The difficulty at this site is mixed chemistry. Acidic side chains lie close to greasy ones, with an arginine near the edge, so a binder must offer positive charge, nonpolar surface and some negative charge, each in the right place. The target is a DNA-binding PadR family transcriptional regulator from Actinomycetes, and the binder is a small helical protein.

Target sequence: MWIDVLLLAKLAERPRHGYELRKQVEESSGRALSNNSLYPALRRFAEAGAVTRTAQQQEGRPPRHVYTITDVGRELLHDLLAELPAELAGDPAEFLARLAGFGRLEPAERLRVLDAREKAVAAQRERLAKLGTGQVGPWSRLVLAEVRRRAEHEQDWLASLRTRAEQVSPELSPEHFPEHFPEEDSR
Starting binder sequence: SDEFEEEAEELKERAKRGEDVAKEMAELIFEIYRALKEQPLSKAEKKLYKAIGKEILKLLPALAGDDPEREKLYKKAGKAYYRIAVLAEEN

In silico complex, binder last:
């Protein structure tokens, strides 16, 4: 789902080639994207009428396909941004893809997305709190402490975003951006 | 295939006579979406429903013609088909 959101968001900026879309989504998400993820999504969009695909002639090379978002696709993008289903709310990629598009949402829509994410993070914190100080090794205790710290930081960060999400044209400052954590997946 | 083509042409003729066939066919896409959500369908049945929804969506421009509401219809039907496709491609 987050892949579909990022693809439509990039196409809403301007028409793009398939390889460019892959690169842009990889850069936006920090994740490798396979052709087995990219082209099925583009096919779903085309079949739904959300994008059009055209061939662009290239001198001395096979034609490249250009994808262009339609009004159907813009409305679909808005719907996907405005909803964070509970089953996806625990995945930070699903939340971050929607957060990046908050400029397209009304404040009430932003708050619904934040509520869903905050509920998922709160549930995670509760599960982590129930993990006792049982007999675990020192390296496992270090991991648990870091995971708890990240979940607490996430909750604080989401709370800091809420005031800005209530505003039609929010000002964002450095404290609203997540810090880069050492030893995190850097892909 | 001959049978499908005859059905499509009959629908187009009804639309030319002023019947709101495009709206009827769009509502059928919604019925397919509800079936995928609410019924324990097999993988093969989901694939068939997706294919039916796709063929219906492809016909809508010819059925809607110059209807001033056609863009609203395309948005409604296209978004419903997207949901069908996602559900049919799960698992």
């Amino acid at each position: 789902m987050w892949i579909d959101v990022l693809l439509l968001a990039k196409l809403a900026e301007r028409p793009r080639h398939g390889y460019e879309l892959r690169k842009q989504v990889e850069e936006s998400s920090g994740r490798a994207l396979s052709n087995n993820s990219l082209y099925p999504a583009l096919r779903r969009f085309a079949e739904a009428g959300a994008v059009t695909r055209t061939a662009q002639q290239q001198e001395g090379r096979p034609p490249r396909h250009v994808y262009t978002i339609t009004d159907v696709g813009r409305e679909l993008l808005h719907d996907l941004l405005a909803e964070l289903p509970a089953e996806l709310a625990g995945d930070p990629a699903e939340f971050l893809a929607r957060l990046a598009g908050f400029g397209r949402l009304e404040p009430a829509e932003r708050l619904r997305v934040l509520d869903a994410r905050e509920k998922a993070v709160a549930a995670q914190r509760e599960r982590l709190a129930k993990l006792g100080t049982g007999q675990v090794g020192p390296w496992s205790r270090l991991v648990l402490a870091e995971v708890r710290r990240r979940a607490e930081h996430e909750q604080d960060w989401l709370a800091s975003l809420r005031t800005r999400a209530e505003q039609v044209s929010p000002e964002l400052s450095p404290e609203h951006f997540p810090e880069h954590f050492p030893e995190e997946d850097s892909r | 295939s001959d049978e499908f083509e005859e059905e499509a042409e009959e629908l187009k003729e009804r639309a030319k006579r002023g019947e709101d066939v495009a709206k009827e066919m769009a509502e059928l896409i919604f019925e397919i979406y509800r079936a995928l959500k609410e019924q324990p369908l097999s993988k093969a049945e989901k694939k068939l429903y997706k294919a039916i929804g796709k063929e219906i969506l492809k016909l809508l421009p010819a059925l809607a013609g110059d209807d001033p509401e056609r863009e609203k219809l395309y948005k409604k039907a296209g978004k419903a088909y997207y949901r069908i496709a996602v559900l049919a491609e799960e698992n």

The acidic residues are the target's Asp4, Glu47, Asp71, Glu75, Asp79 and Glu83; the greasy ones include its Phe45, Ala48, Val72, Leu76 and Leu80; the arginine is its Arg44. The binder meets them with helix 3 (Lys54, Leu57) and above all helix 4 (positions 74 to 89). The structures are computed, and so is every effect, found by comparing how a structure prediction model scores the interfaces; nothing here is measured. The starting design is the first incumbent, and each variant is judged against the incumbent of its moment.

### Variant 1: positions 54, 81, 83 and 86

Q: The swaps are lysine 54 to arginine on helix 3, and tyrosine 81 to lysine, arginine 83 to methionine and valine 86 to methionine on helix 4. Lys54 pairs with the target's Glu47, Tyr81 hydrogen-bonds to Glu47 and packs against Ala48, Arg83 pairs with Glu83, and Val86 grazes Met1 and Arg44. What happens?

A: Predicted binding is sharply reduced, and the incumbent stays. The model no longer places the binder with confidence, so there are no new contacts to read. One likely factor is Met83, which has no charge to offer the target's Glu83.

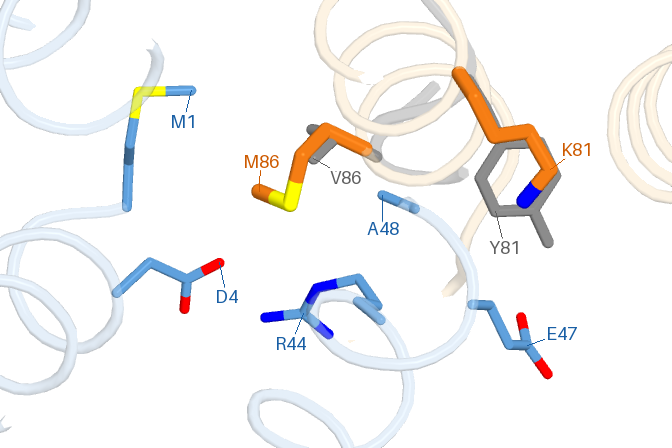
Close-up of tyrosine 81 to lysine and valine 86 to methionine near the target's Arg44, Glu47 and Ala48, with old side chains gray, new ones orange and target residues blue. Here and below, any dashes link polar atoms that lie close in one sampled model; the discussion ignores those that don't recur across predictions.

### Variant 2: positions 74, 81, 82 and 86

Q: On helix 4, tyrosines 74 and 81 both become asparagine, tyrosine 82 becomes histidine and valine 86 becomes leucine. Tyr82 hydrogen-bonds to the target's Asp4 and packs among Phe45, Leu76 and Leu80; Tyr81 touches Glu47 and Ala48; Tyr74 only grazes Val72, and Val86 Met1 and Arg44. Can smaller polar groups take over?

A: The swaps are predicted to destabilize the complex severely, so the incumbent is kept. No dependable placement comes back. Probably the loss of tyrosine's broad aromatic surface beside greasy residues matters, though the swaps are not separated.

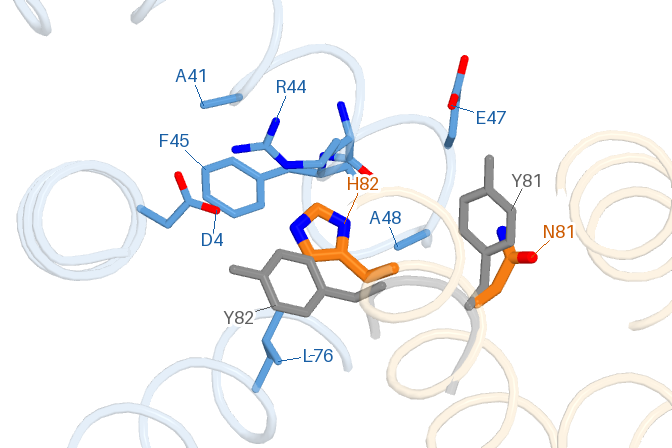
Close-up of tyrosine 82 to histidine and tyrosine 81 to asparagine, laid onto the earlier design's pose, near the target's Asp4, Phe45 and Glu47.

### Variant 3: positions 75, 81, 83 and 89

Q: Helix 4 takes lysine 75 to leucine, tyrosine 81 to arginine, arginine 83 to valine and glutamate 89 to serine. Lys75 packs on the target's Val72 and pairs with Glu75, Arg83 pairs with Glu83, Glu89 pairs with Arg44, and Tyr81 touches Glu47 and Ala48. Does the site tolerate this?

A: The modelled interaction becomes far weaker and the incumbent holds. The new side chains cannot be located reliably. A plausible reason is that charge partners for the target's Glu75, Glu83 and Arg44 all disappear together.

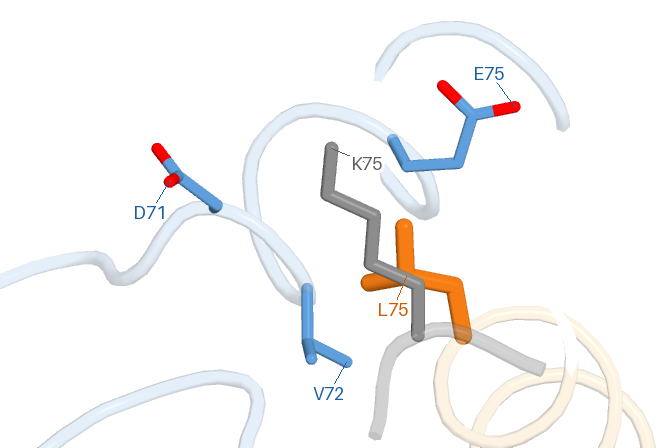
Close-up of lysine 75 to leucine near the target's Asp71, Val72 and Glu75.

### Variant 4: positions 78, 82, 83 and 89

Q: The helix 4 swaps are glycine 78 to isoleucine, tyrosine 82 to methionine, arginine 83 to asparagine and glutamate 89 to threonine. Gly78 lies close to the target's Ala48 and Val72, Tyr82 joins Asp4 to the greasy patch, and Arg83 and Glu89 pair with Glu83 and Arg44. Is this better or worse?

A: Computed binding drops steeply, leaving the incumbent in place. The predicted arrangement is too uncertain to yield contacts. Methionine is greasy but lacks the hydroxyl that tyrosine can offer near Asp4, which may contribute.

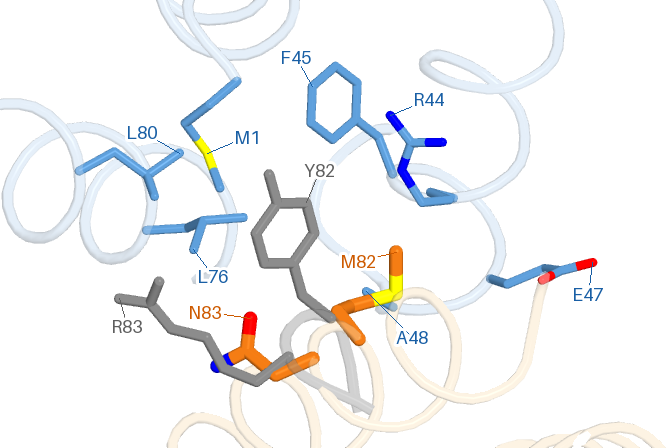
Close-up of tyrosine 82 to methionine and arginine 83 to asparagine, laid onto the earlier design's pose, near the target's Arg44, Phe45 and Leu76.

### Variant 5: positions 57, 75, 86 and 89

Q: Leucine 57 on helix 3 becomes arginine; on helix 4, lysine 75 becomes isoleucine, valine 86 isoleucine and glutamate 89 methionine. Leu57 packs on the target's Ala48, Lys75 touches Val72 and Glu75, Val86 grazes Met1 and Arg44, and Glu89 pairs with Arg44. Do the lost charges cost anything?

A: Predicted binding is essentially unchanged, so the incumbent is retained. Arg57 hydrogen-bonds to the backbone of Ala48, Ile75 still packs on Val72 and Glu75, Ile86 now packs on Met1 and Arg44, Met89 keeps its packing on Arg44, and the binder's Tyr74 gains Val72. The added nonpolar contact perhaps offsets the lost salt bridges.

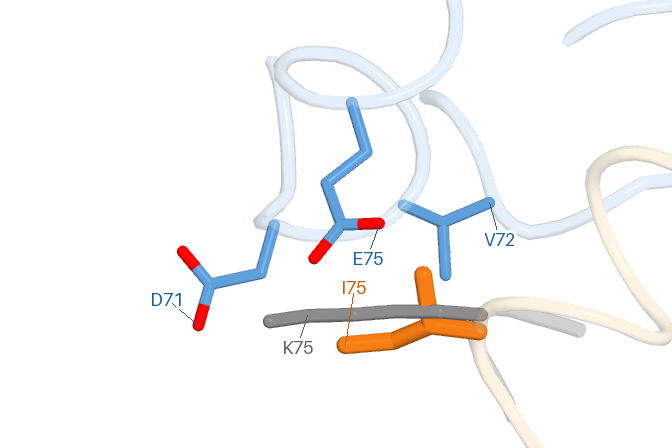
Close-up of lysine 75 to isoleucine near the target's Asp71, Val72 and Glu75.

### Variant 6: positions 75 and 78

Q: Lysine 75 and glycine 78, both on helix 4, become phenylalanine. Lys75 packs on the target's Val72 and pairs with Glu75; Gly78 sits near Ala48 and Val72. Is there room for two aromatic rings?

A: The pair is predicted to destabilize the complex strongly, and the incumbent survives. The binder loses its well-defined placement. Bulk where glycine had none is a likely problem, though Phe75 also gives up a charge.

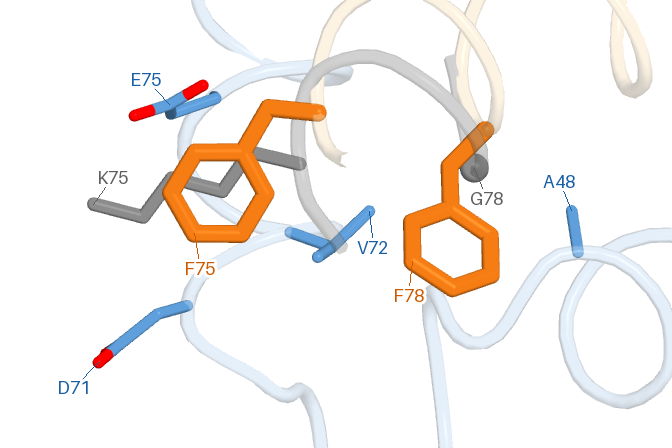
Close-up of lysine 75 and glycine 78 to phenylalanine near the target's Ala48, Val72 and Glu75.

### Variant 7: positions 62, 75, 78 and 91

Q: The swaps are alanine 62 to glutamate on helix 3, lysine 75 to isoleucine and glycine 78 to serine on helix 4, and asparagine 91 to glutamine in the end loop. Lys75 pairs with the target's Glu75, Gly78 lies near Ala48 and Val72, and positions 62 and 91 have no steady contact. What follows?

A: Computed binding goes down by a wide margin; the incumbent remains. No trustworthy contacts emerge. Ile75 is tolerated in Variant 5, so it is not a sufficient explanation, and the contacts do not reveal another.

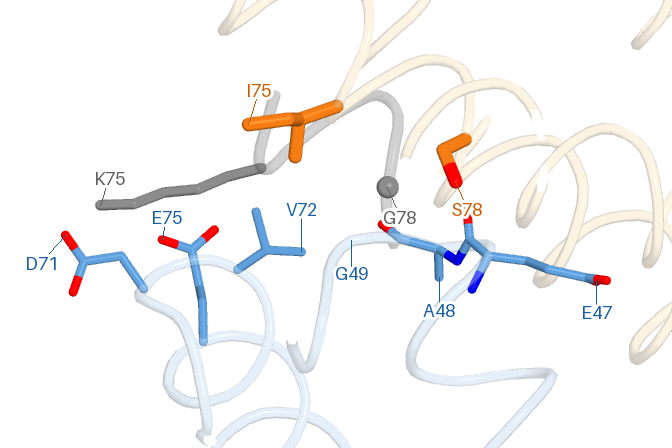
Close-up of lysine 75 to isoleucine and glycine 78 to serine, laid onto the earlier design's pose, near the target's Ala48, Val72 and Glu75.

### Variant 8: positions 57 and 82

Q: Leucine 57 on helix 3 becomes asparagine, and tyrosine 82 on helix 4 becomes methionine. Leu57 packs on the target's Ala48; Tyr82 hydrogen-bonds to Asp4 and packs on Phe45, Leu76 and Leu80. Does the interface hold?

A: It does not hold in the model: the predicted interaction is much weaker, and the incumbent stands. The binder's position becomes unclear. Missing tyrosine's polar group near Asp4 may again hurt, but Asn57 changes too.

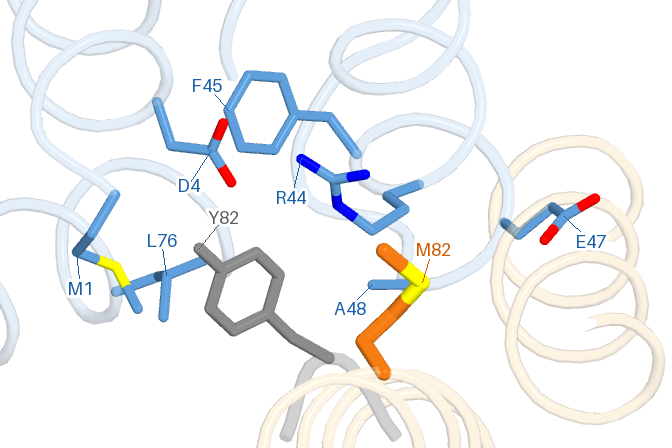
Close-up of tyrosine 82 to methionine, laid onto the earlier design's pose, near the target's Asp4, Phe45 and Leu76.

### Variant 9: positions 16 and 81

Q: Lysine 16 on helix 1, away from the target, becomes glutamate, and tyrosine 81 on helix 4 becomes valine. Tyr81 hydrogen-bonds to the target's Glu47 and packs on Glu47 and Ala48. Is giving up that hydrogen bond costly?

A: Predicted binding is improved, and this variant becomes the incumbent, carrying Glu16 and Val81 forward. Val81 packs on Ala48 alone, while the binder's Tyr74 now packs on Val72. A small nonpolar residue plausibly suits Ala48, but Glu16 arrives at the same time, so credit is shared.

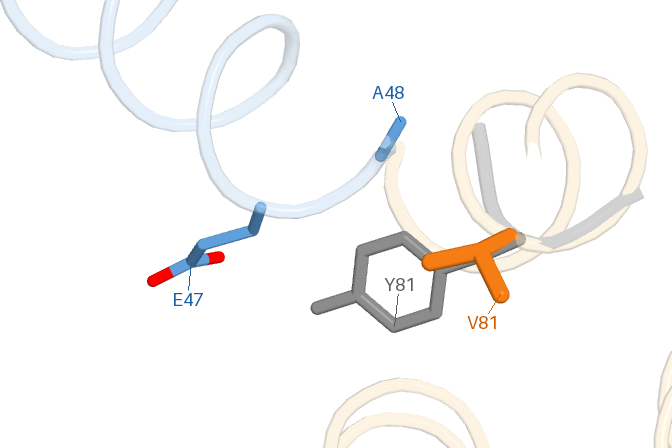
Close-up of tyrosine 81 to valine near the target's Glu47 and Ala48.

### Variant 10: positions 74 and 82

Q: On helix 4, tyrosine 74 becomes lysine and tyrosine 82 becomes arginine. Tyr74 packs on the target's Val72, and Tyr82 reaches Asp4, Phe45, Leu76 and Leu80. Could positive charge near Asp4 compensate?

A: Computed binding falls heavily, so the incumbent is unchanged. The model finds no settled arrangement. Charged side chains are probably poor company for Val72, Phe45 and the leucines.

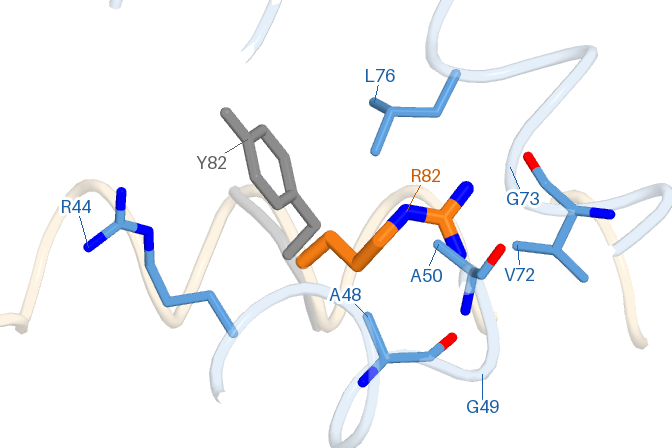
Close-up of tyrosine 82 to arginine, laid onto the earlier design's pose, near the target's Arg44, Ala48 and Leu76.

### Variant 11: positions 79 and 82

Q: Helix 4 takes lysine 79 to phenylalanine and tyrosine 82 to arginine. Lys79 packs on the target's Glu75 and Leu76 and pairs with Glu75 and Asp79; Tyr82 touches Asp4 and the greasy patch. Does exchanging the two characters work?

A: The modelled interaction weakens greatly, and the incumbent keeps its place. No reliable contacts replace the old ones. Phe79 cannot answer the acids' charge, a likely cost alongside the loss of Tyr82.

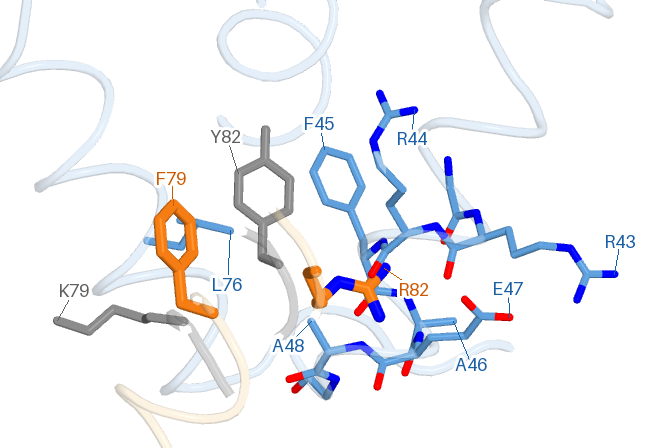
Close-up of tyrosine 82 to arginine and lysine 79 to phenylalanine, laid onto the earlier design's pose, near the target's Arg44, Phe45 and Leu76.

### Variant 12: positions 22, 42, 64 and 70

Q: Alanine 22 on helix 2 becomes threonine, serine 42 in a loop threonine, alanine 64 on helix 3 serine, and arginine 70 on helix 4 proline. None has a steady contact with the target. Are they therefore harmless?

A: They are predicted to destabilize the complex badly, and the incumbent stays. Confidence in the placement is lost. Contacts cannot explain this; proline commonly disrupts helices, so Pro70 may disturb the helix that carries most of the interface.

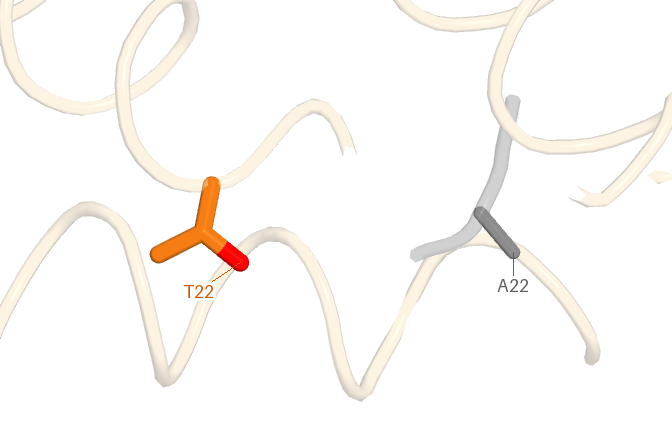
Close-up of alanine 22 to threonine, laid onto the earlier design's pose, with no target residue close enough to be drawn.

### Variant 13: positions 75 and 81

Q: Lysine 75 becomes isoleucine and valine 81 returns to tyrosine, both on helix 4. Lys75 pairs with the target's Glu75 and packs on Val72; Val81 packs on Ala48. What does the pair do?

A: Predicted binding is greatly reduced, and the incumbent, with Val81, is kept. No clear placement is recovered. Each residue is tolerated in some other context, so the size of this loss remains unexplained.

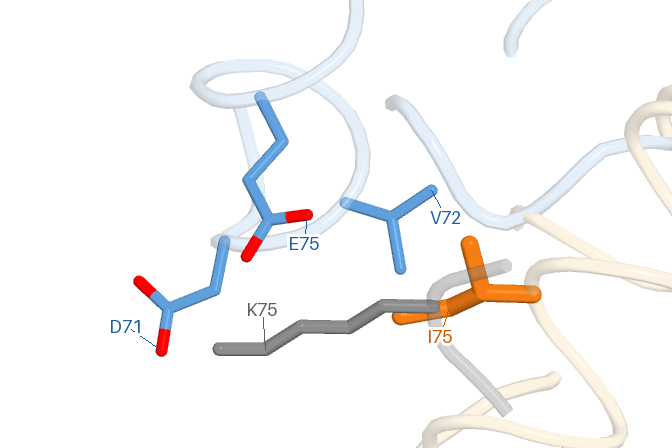
Close-up of lysine 75 to isoleucine, laid onto the earlier design's pose, near the target's Asp71, Val72 and Glu75.

### Variant 14: positions 75 and 89

Q: On helix 4, lysine 75 becomes glutamine and glutamate 89 becomes alanine. Lys75 packs on the target's Val72 and Glu75 and pairs with Glu75; Glu89 packs on and pairs with Arg44. Can neutral residues suffice?

A: Computed binding goes down markedly, and the incumbent persists. Here the contacts are readable: Gln75 packs only on Val72, Ala89 touches nothing steadily, and the binder's Lys79 loses its salt bridge with Glu75. Losing both charge and packing fits the result; Ala89 is simply small.

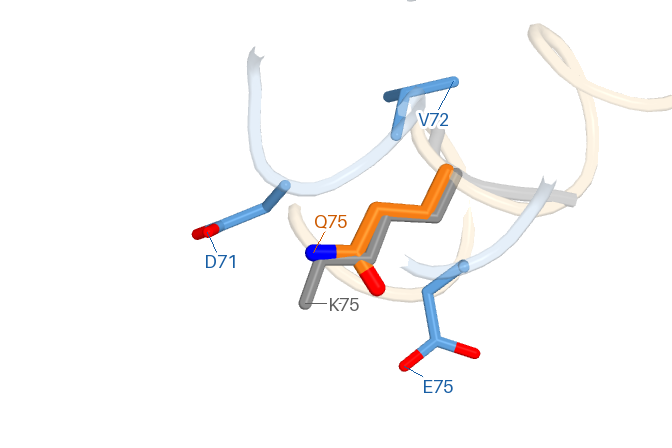
Close-up of lysine 75 to glutamine near the target's Asp71, Val72 and Glu75.

### Variant 15: positions 50, 71, 82 and 83

Q: Lysine 50 on helix 3 becomes arginine; on helix 4, glutamate 71 becomes tryptophan, tyrosine 82 leucine and arginine 83 lysine. Lys50 grazes the target's Glu47, Glu71 sits near the like-charged Asp71, Tyr82 touches Asp4 and the greasy patch, and Arg83 pairs with Glu83. Does relieving the repulsion help?

A: Not in this combination: the complex is predicted to be far less stable, and the incumbent remains. The pose is unresolved. Leu82 keeps greasiness but loses tyrosine's polar group, one possible cause among several.

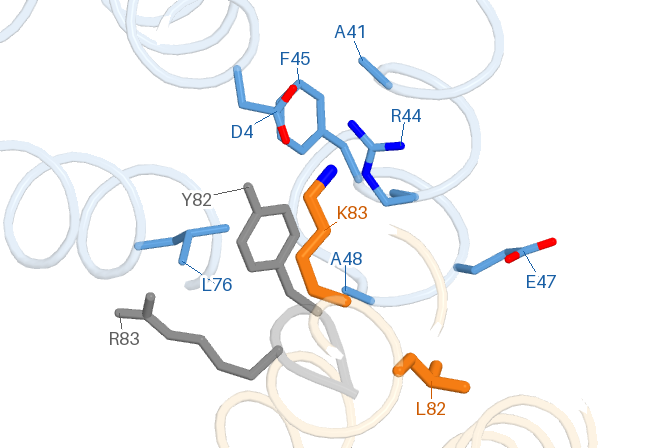
Close-up of tyrosine 82 to leucine and arginine 83 to lysine, laid onto the earlier design's pose, near the target's Asp4, Phe45 and Leu76.

### Variant 16: positions 83 and 89

Q: Arginine 83 becomes threonine and glutamate 89 becomes tryptophan, toward the end of helix 4. They pair with the target's Glu83 and Arg44 respectively. Can they be spared?

A: The modelled interaction is much weaker, so the incumbent is retained. The new contacts cannot be determined. Both swaps remove a charge that has an opposite partner, which probably counts against them.

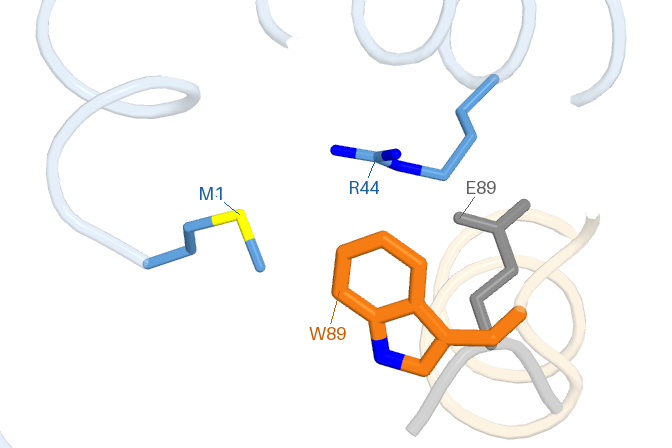
Close-up of glutamate 89 to tryptophan near the target's Met1 and Arg44.

### Variant 17: positions 47, 50, 64 and 75

Q: On helix 3, lysine 47 becomes glutamate, lysine 50 tyrosine and alanine 64 valine; on helix 4, lysine 75 becomes arginine. Lys50 grazes the target's Glu47, Lys75 packs on Val72 and Glu75 and pairs with Glu75, and the binder's positions 47 and 64 have no steady contact. Where does this lead?

A: Predicted binding is improved, and all four swaps enter a new incumbent. Tyr50 hydrogen-bonds to the target's Glu47; Arg75 keeps the salt bridge with Glu75 and packs on Asp71 as well as Val72. Arginine's larger, still positive side chain plausibly suits this acidic patch, though the swaps are not tested apart.

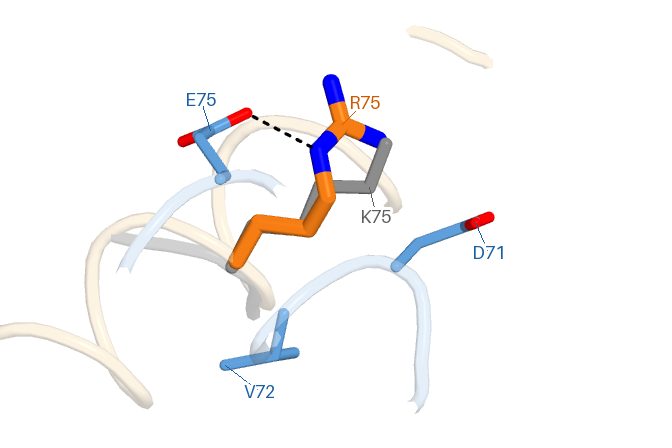
Close-up of lysine 75 to arginine near the target's Asp71, Val72 and Glu75.

### The overall best

Variant 17 is the best design, predicted to bind far better than the start. It carries Glu16, Glu47, Tyr50, Val64, Arg75 and Val81.

Final binder sequence: SDEFEEEAEELKERAERGEDVAKEMAELIFEIYRALKEQPLSKAEKELYYAIGKEILKLLPALVGDDPEREKLYRKAGKAVYRIAVLAEEN

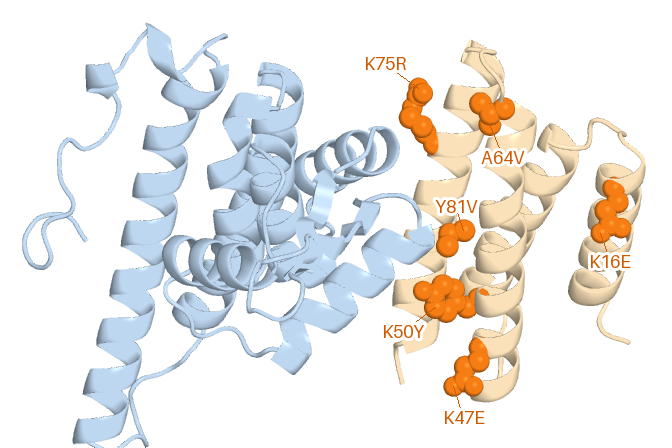
The whole final complex, with the target pale blue, the binder pale orange and the side chains that differ from the start as orange spheres.

### What this target wants from a binder

The predictions favor a helix 4 that alternates charge with nonpolar surface. Position 82 favors tyrosine: histidine, methionine, arginine and leucine all appear in much weaker variants, though always with other swaps. Position 83 favors arginine opposite the target's Glu83, with the same caution, since even lysine appears only in a poor combination.

Position 75 favors a long, positive side chain, and arginine is in the best design. Isoleucine there holds level once and fails in other company. Position 79 favors lysine between the target's Glu75 and Asp79, on thinner evidence. Position 81 favors a small nonpolar residue against Ala48, and position 74 a tyrosine against Val72. Position 89 favors glutamate facing Arg44; methionine is tolerated once, while alanine loses the contact.

On helix 3, Lys54 and Tyr50 both address the target's Glu47, while Leu57 covers Ala48. What the predictions advise against is bulk at Gly78, stripping several charges at once, and proline within helix 4, each a lesson drawn from combined swaps and so held with some doubt.